# Designing a nanobody against sdz-33

The target is the F-box associated domain-containing protein sdz-33 of Caenorhabditis elegans.

Target sequence: MATVPFPILCLPDFVLQKSLKLMGVVEHLCLSILSKNIKQLIATLKGYPKCFSFKFVPFTSLTVVGERFKHFSFRFDIDESSQNANLRSYTDEGTYITLTVPGFTVKHWIEHVAYVLCRNNSIKLVLWEPNIDEVYEIVKDMRTVEVVIVSSEIQSCHLLKLFPSLRYLGVYKAPISAQILTYNLLHLEVKTKVTLNDILISNCSNFSISGNDVSDKELNFFMRSWIKGSNPRLTKFYIRNSLRVRDPYLETVLFQNIDYIETHKKIYWRTFEISRPDGTKADVMWDPLYNSYFNMTVQH

Starting nanobody, numbered sequentially along the chain: QVQLVESGGGLVQPGGSLRLSCAASGFTFSSSYMTWVRQAPGKGPEWIAVISSGGSTMRTDSTKGRFTISRDNAKNTLYLQMTSLKPEDTALYYCAKGSPWSGDYMDYRGPGTQVTVSS

The predicted pose of the binder on its target:
């Protein structure tokens, strides 16, 4: 049963602005398609609603990401012949509604939602099997800061040229390329197979690897290479091994030919310090019981 | 004088279709929000779809996407295309000038047209 909403559209501007500040993201979006005056007023509100960015899964969904991990998810219903799109969501009252604007495509919805709801115009892309040029045409006016490649191979040079402000790249199921490994990312997250050589050539600041089993001998080689100056931009290196292993990393193998100081020793975690000749230090920690993770964090 | 006159209702079997019309006069139709509202026996009124002057729409999910609001500004006419009708859609259907968020909502409405869905 539809509710009888408050007659906000007839209020004086001062009262209208106060009333709008009390409403949620979905209500703002609903009102923004009914009135140009309300659309403009909502777009000028600062601090409410608040969102940092939104996540776009091409041709499927849009999620507005607000403060304190609040998420507002919208699904696209696309007419393939016309490419017109409807937007569907739940209201705060639990009613499921469909929004339609004549002639709106996915691109029009992205632009509208960004104009009305977003302060920083930032987007996270989650790519399954995209035509990357079509996706770029939709989001090119956004400040794209994060891309996650889930299940398709994308030509790395093309991706990086299209998104030059990219800060975070996730590669989950597709093969990883040298162009991606050597790019100056703040964060590279990999859930696909990587080799020791891939690790050694990487140029990201934060490198996170899951679903790989990296041995203590390989980590020893990596750390010796780091001490000699490899991975000069690296500040954090994290591995989550894909299998539970009963043979933990051996301290004697990990630190073979490495000068180190143990800085903390507990049953569930141990911390060590290694140094470059120039005095740069790093903290090393791993799972002492099951070999489930390894972490190296460069000290500032 | 604002006038709104609905038509197109009637008795229909489940799964059937109807197209409701609302003829409008006495105001600038092309500049007004328009709303379809239904009222089932013993229940309060329920808005089901709103259309702006520019053709943007909002609809509740209570009709499961089976109803489509549209307008013809040249003919001063509002439409509701109803498909896959169910017994729970049985209600008096009427159009109203304005939207649920305007101050004149329900001040000007038609007498309604009865839709009865019966097996």
């Amino acid at each position: 049963m539809a509710t009888v909403p408050f007659p906000i559209l007839c209020l004086p501007d001062f009262v209208l602005q106060k009333s709008l500040k009390l409403m949620g993201v979905v209500e703002h979006l609903c009102l923004s398609i009914l009135s140009k005056n309300i659309k403009q007023l909502i777009a000028t509100l600062k601090g409410y609603p608040k969102c940092f960015s939104f996540k776009f899964v091409p041709f499927t969904s849009l999620t507005v990401v607000g403060e304190r991990f609040k998420h507002f998810s919208f699904r696209f219903d696309i007419d393939e012949s016309s490419q017109n799109a409807n937007l569907r969501s739940y209201t705060d009252e639990g009613t499921y509604i469909t929004l339609t604007v004549p002639g709106f495509t996915v691109k029009h919805w992205i632009e509208h939602v960004a104009y009305v709801l977003c302060r920083n115009n930032s987007i996270k892309l989650v790519l399954w099997e995209p035509n990357i040029d079509e996706v770029y045409e939709i989001v090119k006016d956004m400040r794209t800061v994060e891309v996650v490649i889930v299940s398709s191979e994308i030509q790395s040079c093309h991706l990086l040229k299209l998104f030059p402000s990219l800060r975070y790249l996730g590669v989950y199921k597709a093969p990883i390329s040298a162009q991606i490994l050597t790019y100056n990312l703040l964060h590279l997250e990999v859930k696909t197979k990587v080799t020791l050589n891939d690790i050694l050539i990487s140029n990201c600041s934060n490198f996170s690897i899951s679903g790989n089993d990296v041995s203590d001998k390989e980590l020893n080689f990596f750390m010796r290479s780091w001490i000699k100056g490899s991975n000069p931009r690296l500040t954090k290196f994290y591995i989550r091994n894909s299998l539970r292993v009963r043979d933990p990393y051996l301290e004697t193998v990990l630190f073979q030919n490495i000068d180190y100081i143990e800085t903390h020793k507990k049953i569930y975690w141990r911390t060590f310090e290694i140094s470059r000749p120039d005095g740069t230090k790093a903290d090393v920690m791993w799972d002492p019981l099951y070999n489930s993770y390894f972490n190296m964090t460069v000290q500032h | 004088q604002v006038q709104l006159v609905e038509s197109g209702g009637g008795l229909v079997q489940p799964g059937g279709s109807l197209r409701l019309s609302c003829a409008a006069s006495g105001f600038t139709f092309s500049s007004s929000y328009m709303t379809w509202v239904r009222q089932a026996p013993g229940k309060g009124p329920e808005w089901i779809a709103v259309i702006s002057s520019g053709g943007s729409t909002m609809r509740t999910d209570s009709t499961k996407g089976r109803f489509t609001i549209s307008r013809d500004n040249a003919k001063n006419t509002l439409y509701l295309q109803m498909t896959s009708l169910k017994p729970e859609d049985t209600a008096l259907y009427y159009c109203a000038k304005g939207s649920p968020w305007s101050g004149d909502y329900m001040d000007y409405r038609g007498p309604g047209t009865q839709v009865t869905v019966s097996s």

Every structure and binding effect described here is computed, not measured.

1. What do Ser52Trp and Thr57Ser, both in CDR2, do to the binder's affinity for the target? Nothing meaningful; predicted binding stays just as poor. One substitution adds a large aromatic ring and the other removes a methyl group, but neither the start nor the mutant docks convincingly, so there are no contacts to compare. The start remains the running best.

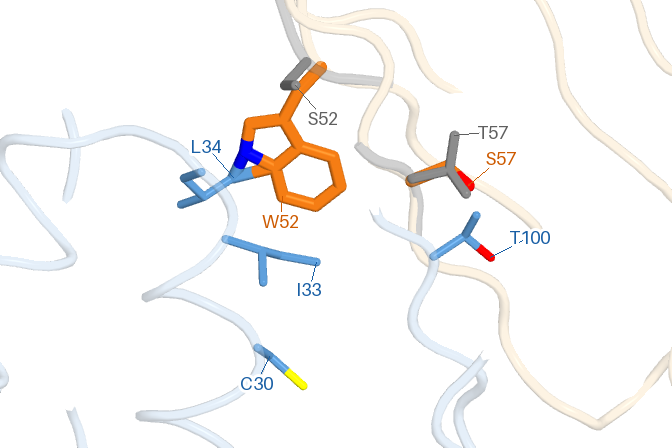
Ser52Trp and Thr57Ser, with old side chains in gray, new ones in orange, and target Cys30, Ile33, Leu34 and Thr100 in blue. Only one of the repeated predictions is pictured each time, with dashes for its possible hydrogen bonds; the discussion ignores those that don't recur across predictions.

2. True or false: Tyr33Val in CDR1 with Pro100Arg in CDR3 changes binding very little? False; predicted binding improves greatly. The binder now has a credible pose, in which its Val33 grazes target Leu34 and its positively charged Arg100 forms a salt bridge with target Glu93. Less bulk beside the leucine may help, as may the charge pair, but their effects cannot be separated. Both substitutions are carried forward.

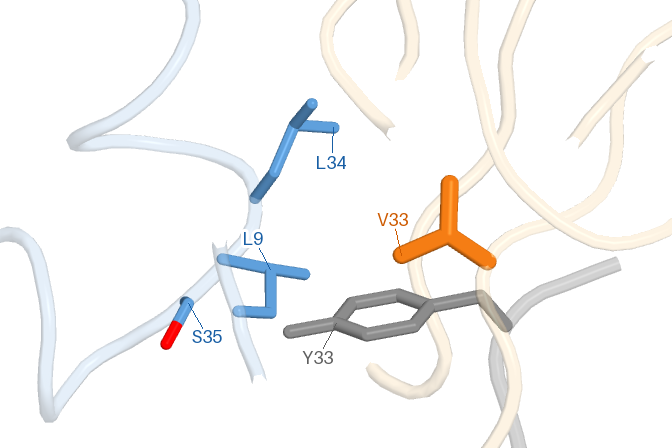
Tyr33Val, with target Leu9, Leu34 and Ser35.

3. Before Arg100Pro and Trp101Ser go on an order sheet, do they hurt binding? Yes, predicted binding suffers badly. In the running best, Arg100 pairs with target Glu93, and its CDR3 neighbor Trp101 lies against the target's helical Cys30 and Leu31. The mutant has no reliable pose, plausibly because a charge and a broad hydrophobic ring vanish together. Neither substitution is kept.

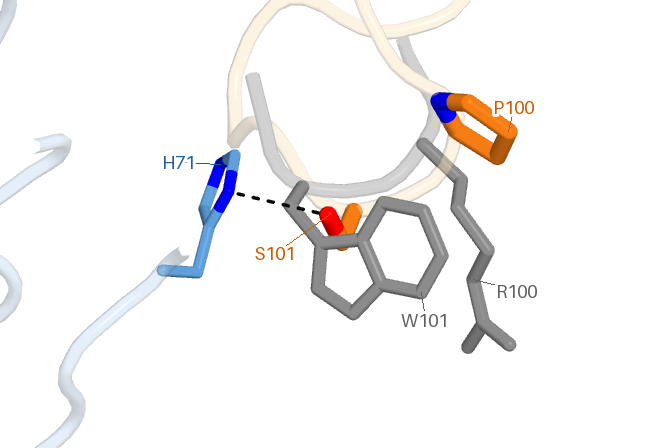
Arg100Pro and Trp101Ser, with target His71 and the old binder laid onto the new pose.

4. Would we regret ordering Thr57His in CDR2 with Asp104Trp and Asp107Leu in CDR3? Probably; predicted binding gets far worse. Binder His57 keeps the backbone hydrogen bond to target Thr100, adding packing and another hydrogen bond there. Binder Trp104 extends that position's contact from target Pro7 to Leu9, while binder position 107 loses a faint touch on target Val4. Despite other new contacts, binder Met58 gives up target Ile33 and Leu99 for Ile97, and binder Asp61 loses its hydrogen bond to target Thr98. Those losses may outweigh the gains, and the mutant is dropped.

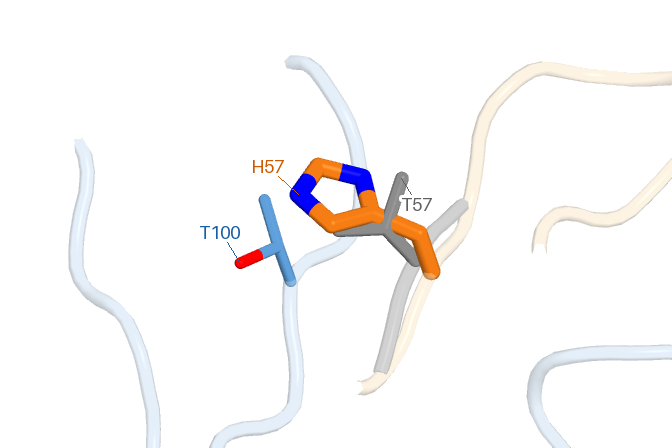
Thr57His, with target Thr100.

5. What happens to affinity with Ser99Val and Arg100Pro in CDR3? In the prediction, it probably falls. Binder Ser99 only brushes target Leu34, and valine adds equally light contacts with target Ile8 and Leu9. Proline trades the salt bridge for a glancing contact with target Thr3. The pose shifts, and binder Met58 leaves target Ile33 and Leu34, so the new contacts may be too slight to repay the losses. The running best stands.

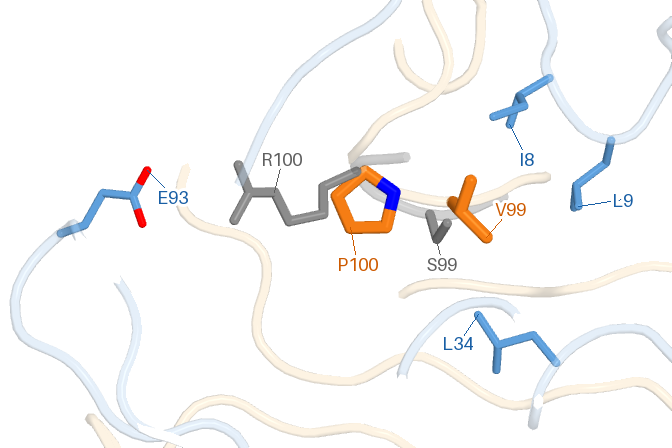
Ser99Val and Arg100Pro, with target Ile8, Leu9, Leu34 and Glu93.

6. True or false: compared with the running best, Ser99Val, Arg100Pro and Asp104Tyr leave binding unchanged? False, narrowly; predicted binding improves slightly. In a shifted pose, binder Val99 and Val33 both make hydrophobic contact with target Leu9, although the salt bridge goes and binder Met58 leaves target Ile33. Only Asp104Tyr separates this mutant from the previous one, so it appears to tip the balance. Its contacts do not explain why: the aspartate rests on target Pro7, while the tyrosine has no lasting target partner. All three substitutions are carried forward.

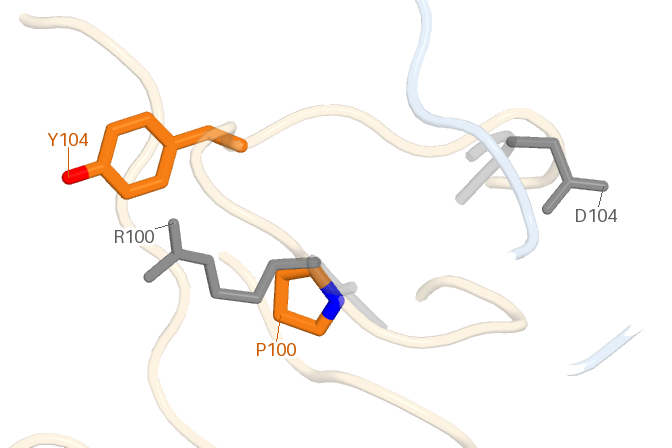
Asp104Tyr and Arg100Pro, with the old binder laid onto the new pose and no target residue close enough to draw.

7. Before we order Val33Ile, does it hurt binding? No, it is predicted to be essentially neutral. One carbon larger, this CDR1 side chain keeps target Leu9 and also reaches Leu34. Binder Trp101 gains target Leu34 too, among other additions, but binder Val99 loses target Leu9. The changes may roughly cancel, and Val33 stays.

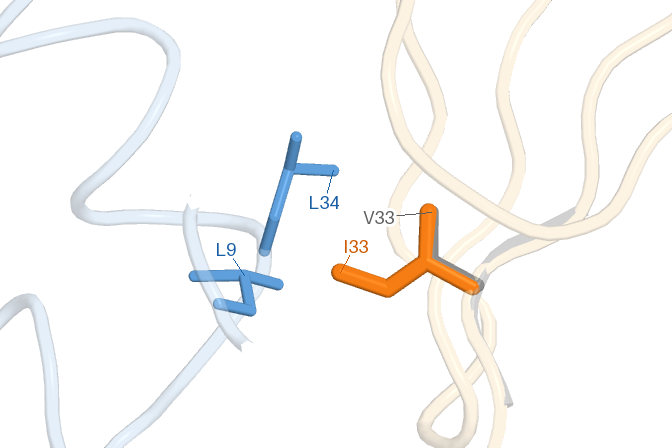
Val33Ile, with target Leu9 and Leu34.

8. Is Ser102Ile with Tyr104Asp a mutant we would regret ordering? Not really; predicted binding is about the same. Neither CDR3 position steadily touches the target beforehand. Now binder Ile102 sits among target Leu11, Leu16 and Leu31, a natural setting for a hydrophobic side chain, and binder Asp104 meets target Leu9. But the pose shifts, and binder Val33 and Val99 both lose that leucine, perhaps offsetting the gains. Neither substitution is kept.

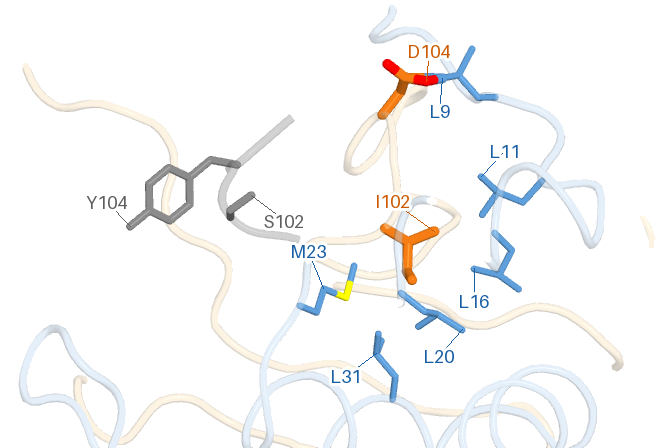
Ser102Ile and Tyr104Asp, with target Leu9, Leu11, Leu16 and Leu31 and the old binder laid onto the new pose.

9. What do Gly98Ala, Ser102Leu and Tyr104Asp, all in CDR3, do to affinity? Nothing meaningful; modelled affinity holds steady. Unlike serine, binder Leu102 finds nonpolar partners in target Ile8 and Met23, while binder positions 98 and 104 have no stable contact before or after. Binder Asp61 also gains a hydrogen bond to the backbone of target Tyr96. The contacts do not explain why these additions bring no benefit, and the running best stands.

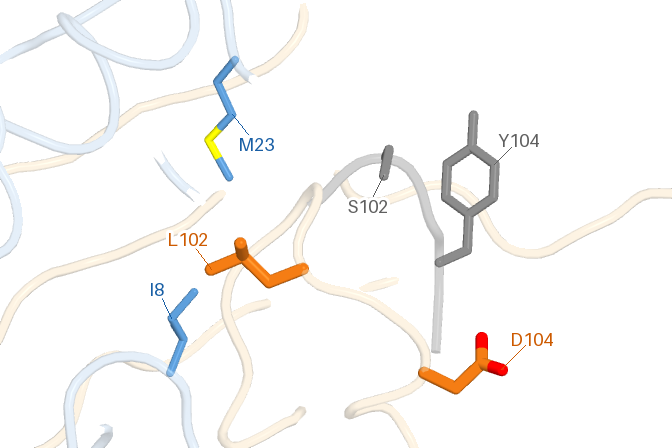
Ser102Leu and Tyr104Asp, with target Ile8 and Met23 and the old binder laid onto the new pose.

10. True or false: Lys97Arg, Tyr104Asp and Met106Phe in CDR3 change binding very little? True, according to the prediction. Binder positions 97 and 106 make no steady target contact in either form. Binder Asp104, unlike the tyrosine, hydrogen-bonds to the backbone of target Phe6 and Ile8 and leans on Phe6 and Pro7. The cost of stripping water from its charge may offset those bonds here. Nothing is carried forward.

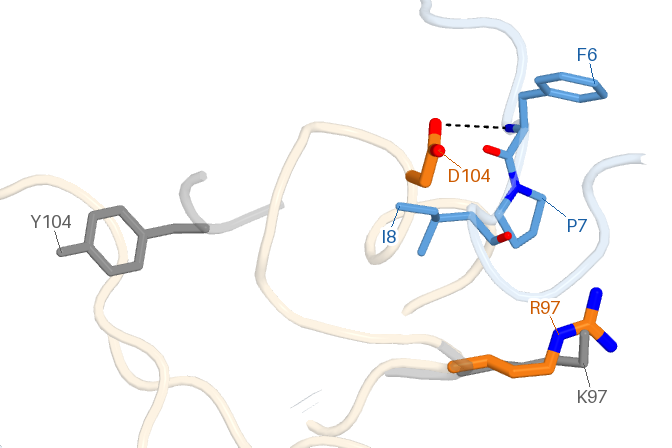
Tyr104Asp and Lys97Arg, with target Phe6, Pro7 and Ile8 and the old binder laid onto the new pose.

11. Before Ser102Phe and Tyr104Asp go on the order sheet, do they cost any binding? No, the predicted effect is essentially neutral. Where serine makes no lasting contact, binder Phe102 lays its ring against the nonpolar target residues Leu16, Met23 and Leu31. Binder position 104 remains unengaged, and binder Val99 loses target Leu9, which may cancel the gain. The running best is unchanged.

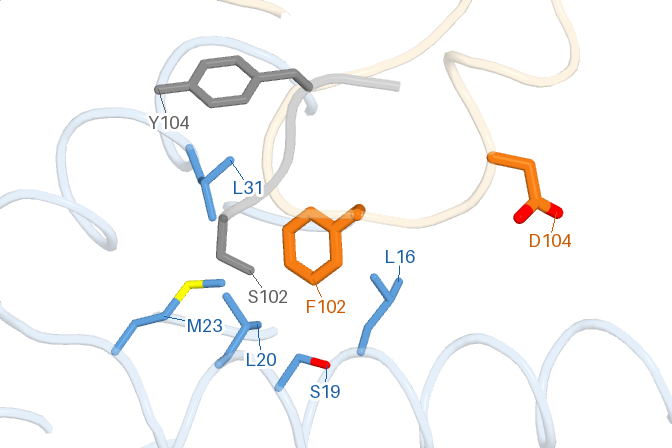
Ser102Phe and Tyr104Asp, with target Leu16, Met23 and Leu31 and the old binder laid onto the new pose.

12. Would we regret ordering Val99Ile, Ser102Phe and Gly103Gln? No, predicted binding improves. Binder position 99 moves from target Leu9 to the helical Leu31 and Leu34. Binder Phe102, replacing an unengaged serine, nestles against target Leu16, Ser19, Met23, Leu31 and Ile38. Binder Trp101 gains target Ile97, while binder Val33 loses target Leu9. CDR3 seems to cover the hydrophobic helices more fully. Phe102 brings no net gain alongside Asp104 in the previous mutant, so credit belongs to the combination, possibly including Gln103, which like the glycine has no steady target contact. All three substitutions are carried forward.

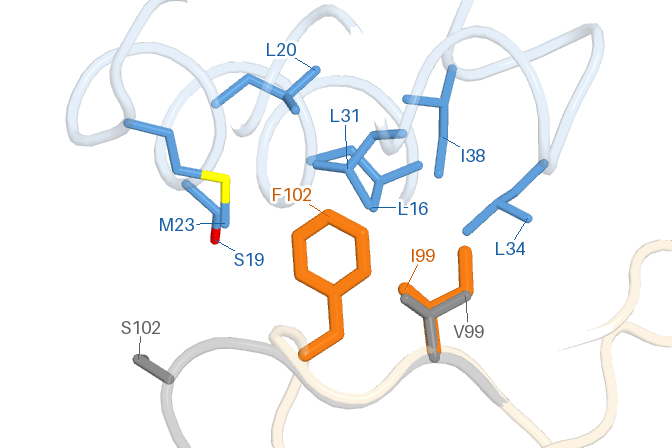
Val99Ile and Ser102Phe, with target Leu16, Ser19, Met23, Leu31, Leu34 and Ile38.

13. What does Ile99His do to the binder's affinity? It lowers predicted affinity sharply. Binder Ile99 fits against target Leu31 and Leu34, whereas the histidine mutant has no dependable pose. This lone substitution isolates the position, and suggests that a flat, polar ring suits those leucines poorly. Ile99 stays.

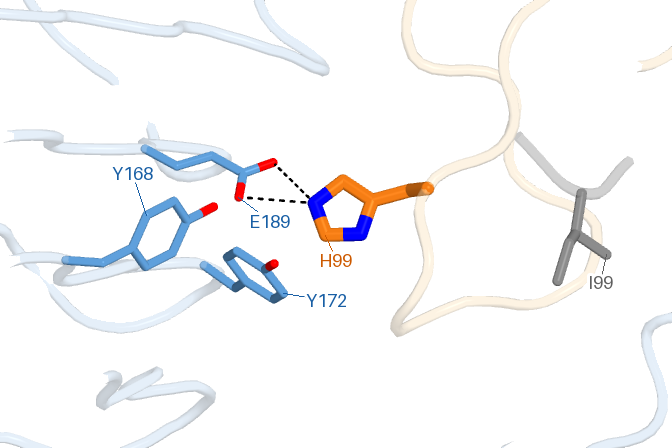
Ile99His, with target Tyr168, Tyr172 and Glu189 and the old binder laid onto the new pose.

14. True or false: compared with the running best, Val33Ile, Ile99Val and Tyr104Asp change binding very little? True; predicted binding holds. Binder Ile33 firms up a light contact with target Leu34, and binder Asp104 gains target Phe6. The smaller Val99 trades target Leu31 and Leu34 for Ile8, while binder Phe102 trades target Leu31 for Leu11. Binder Arg59 and Trp101 lose their packing on target Thr98 and Ile97, respectively. New contacts near the target's N-terminus may balance these losses. The running best stands.

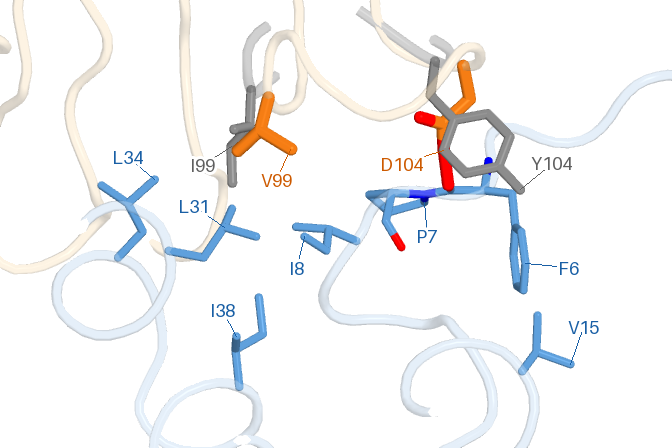
Ile99Val and Tyr104Asp, with target Phe6, Pro7, Ile8, Leu31 and Leu34.

The best design overall is mutant 12: QVQLVESGGGLVQPGGSLRLSCAASGFTFSSSVMTWVRQAPGKGPEWIAVISSGGSTMRTDSTKGRFTISRDNAKNTLYLQMTSLKPEDTALYYCAKGIPWFQYYMDYRGPGTQVTVSS

It carries Tyr33Val, Ser99Ile, Ser102Phe, Gly103Gln and Asp104Tyr. It is predicted to bind far better than the start, with moderate confidence in its interface.

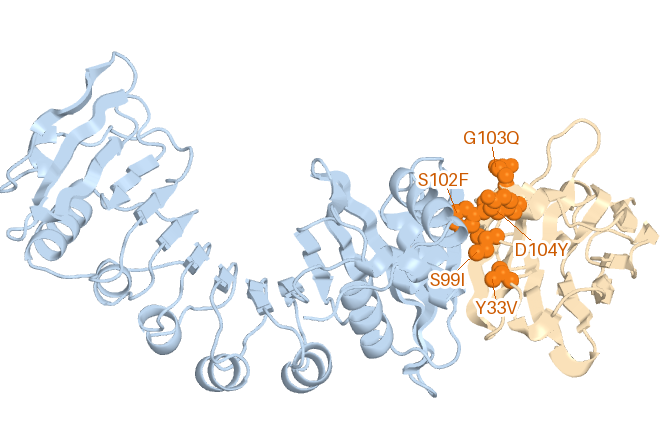
The final complex, with the target pale blue, the binder pale orange, and side chains that differ from the start as orange spheres.

So what does this target want from a binder? The predictions favor a hydrophobic CDR3 against its helices: an aliphatic side chain at binder position 99 for target Leu31 and Leu34, tryptophan at 101 for target Glu27, Cys30, Leu31 and the nearby strand's Ile97, and phenylalanine at 102 for the patch around target Leu16, Met23 and Ile38. Valine and isoleucine both serve at binder position 33.

CDR2 and the framework supply the rest of the modelled interface, though their roles are not tested singly. Binder Thr57, Arg59 and Asp61 pair backbone to backbone with target Thr100, Thr98 and Tyr96. The binder's hydrophobic Trp47 and Met58 cover target Ile97, its compact Val50 and Ser52 meet target Leu34, and its Ser56 hydrogen-bonds to the backbone of target Ile33.

The predictions argue against histidine at binder position 99, against removing Arg100 and Trp101 together, and against combining His57, Trp104 and Leu107. They favor coordinated packing on the helices with the strand pairing intact, since extra contacts alone often leave predicted binding unchanged.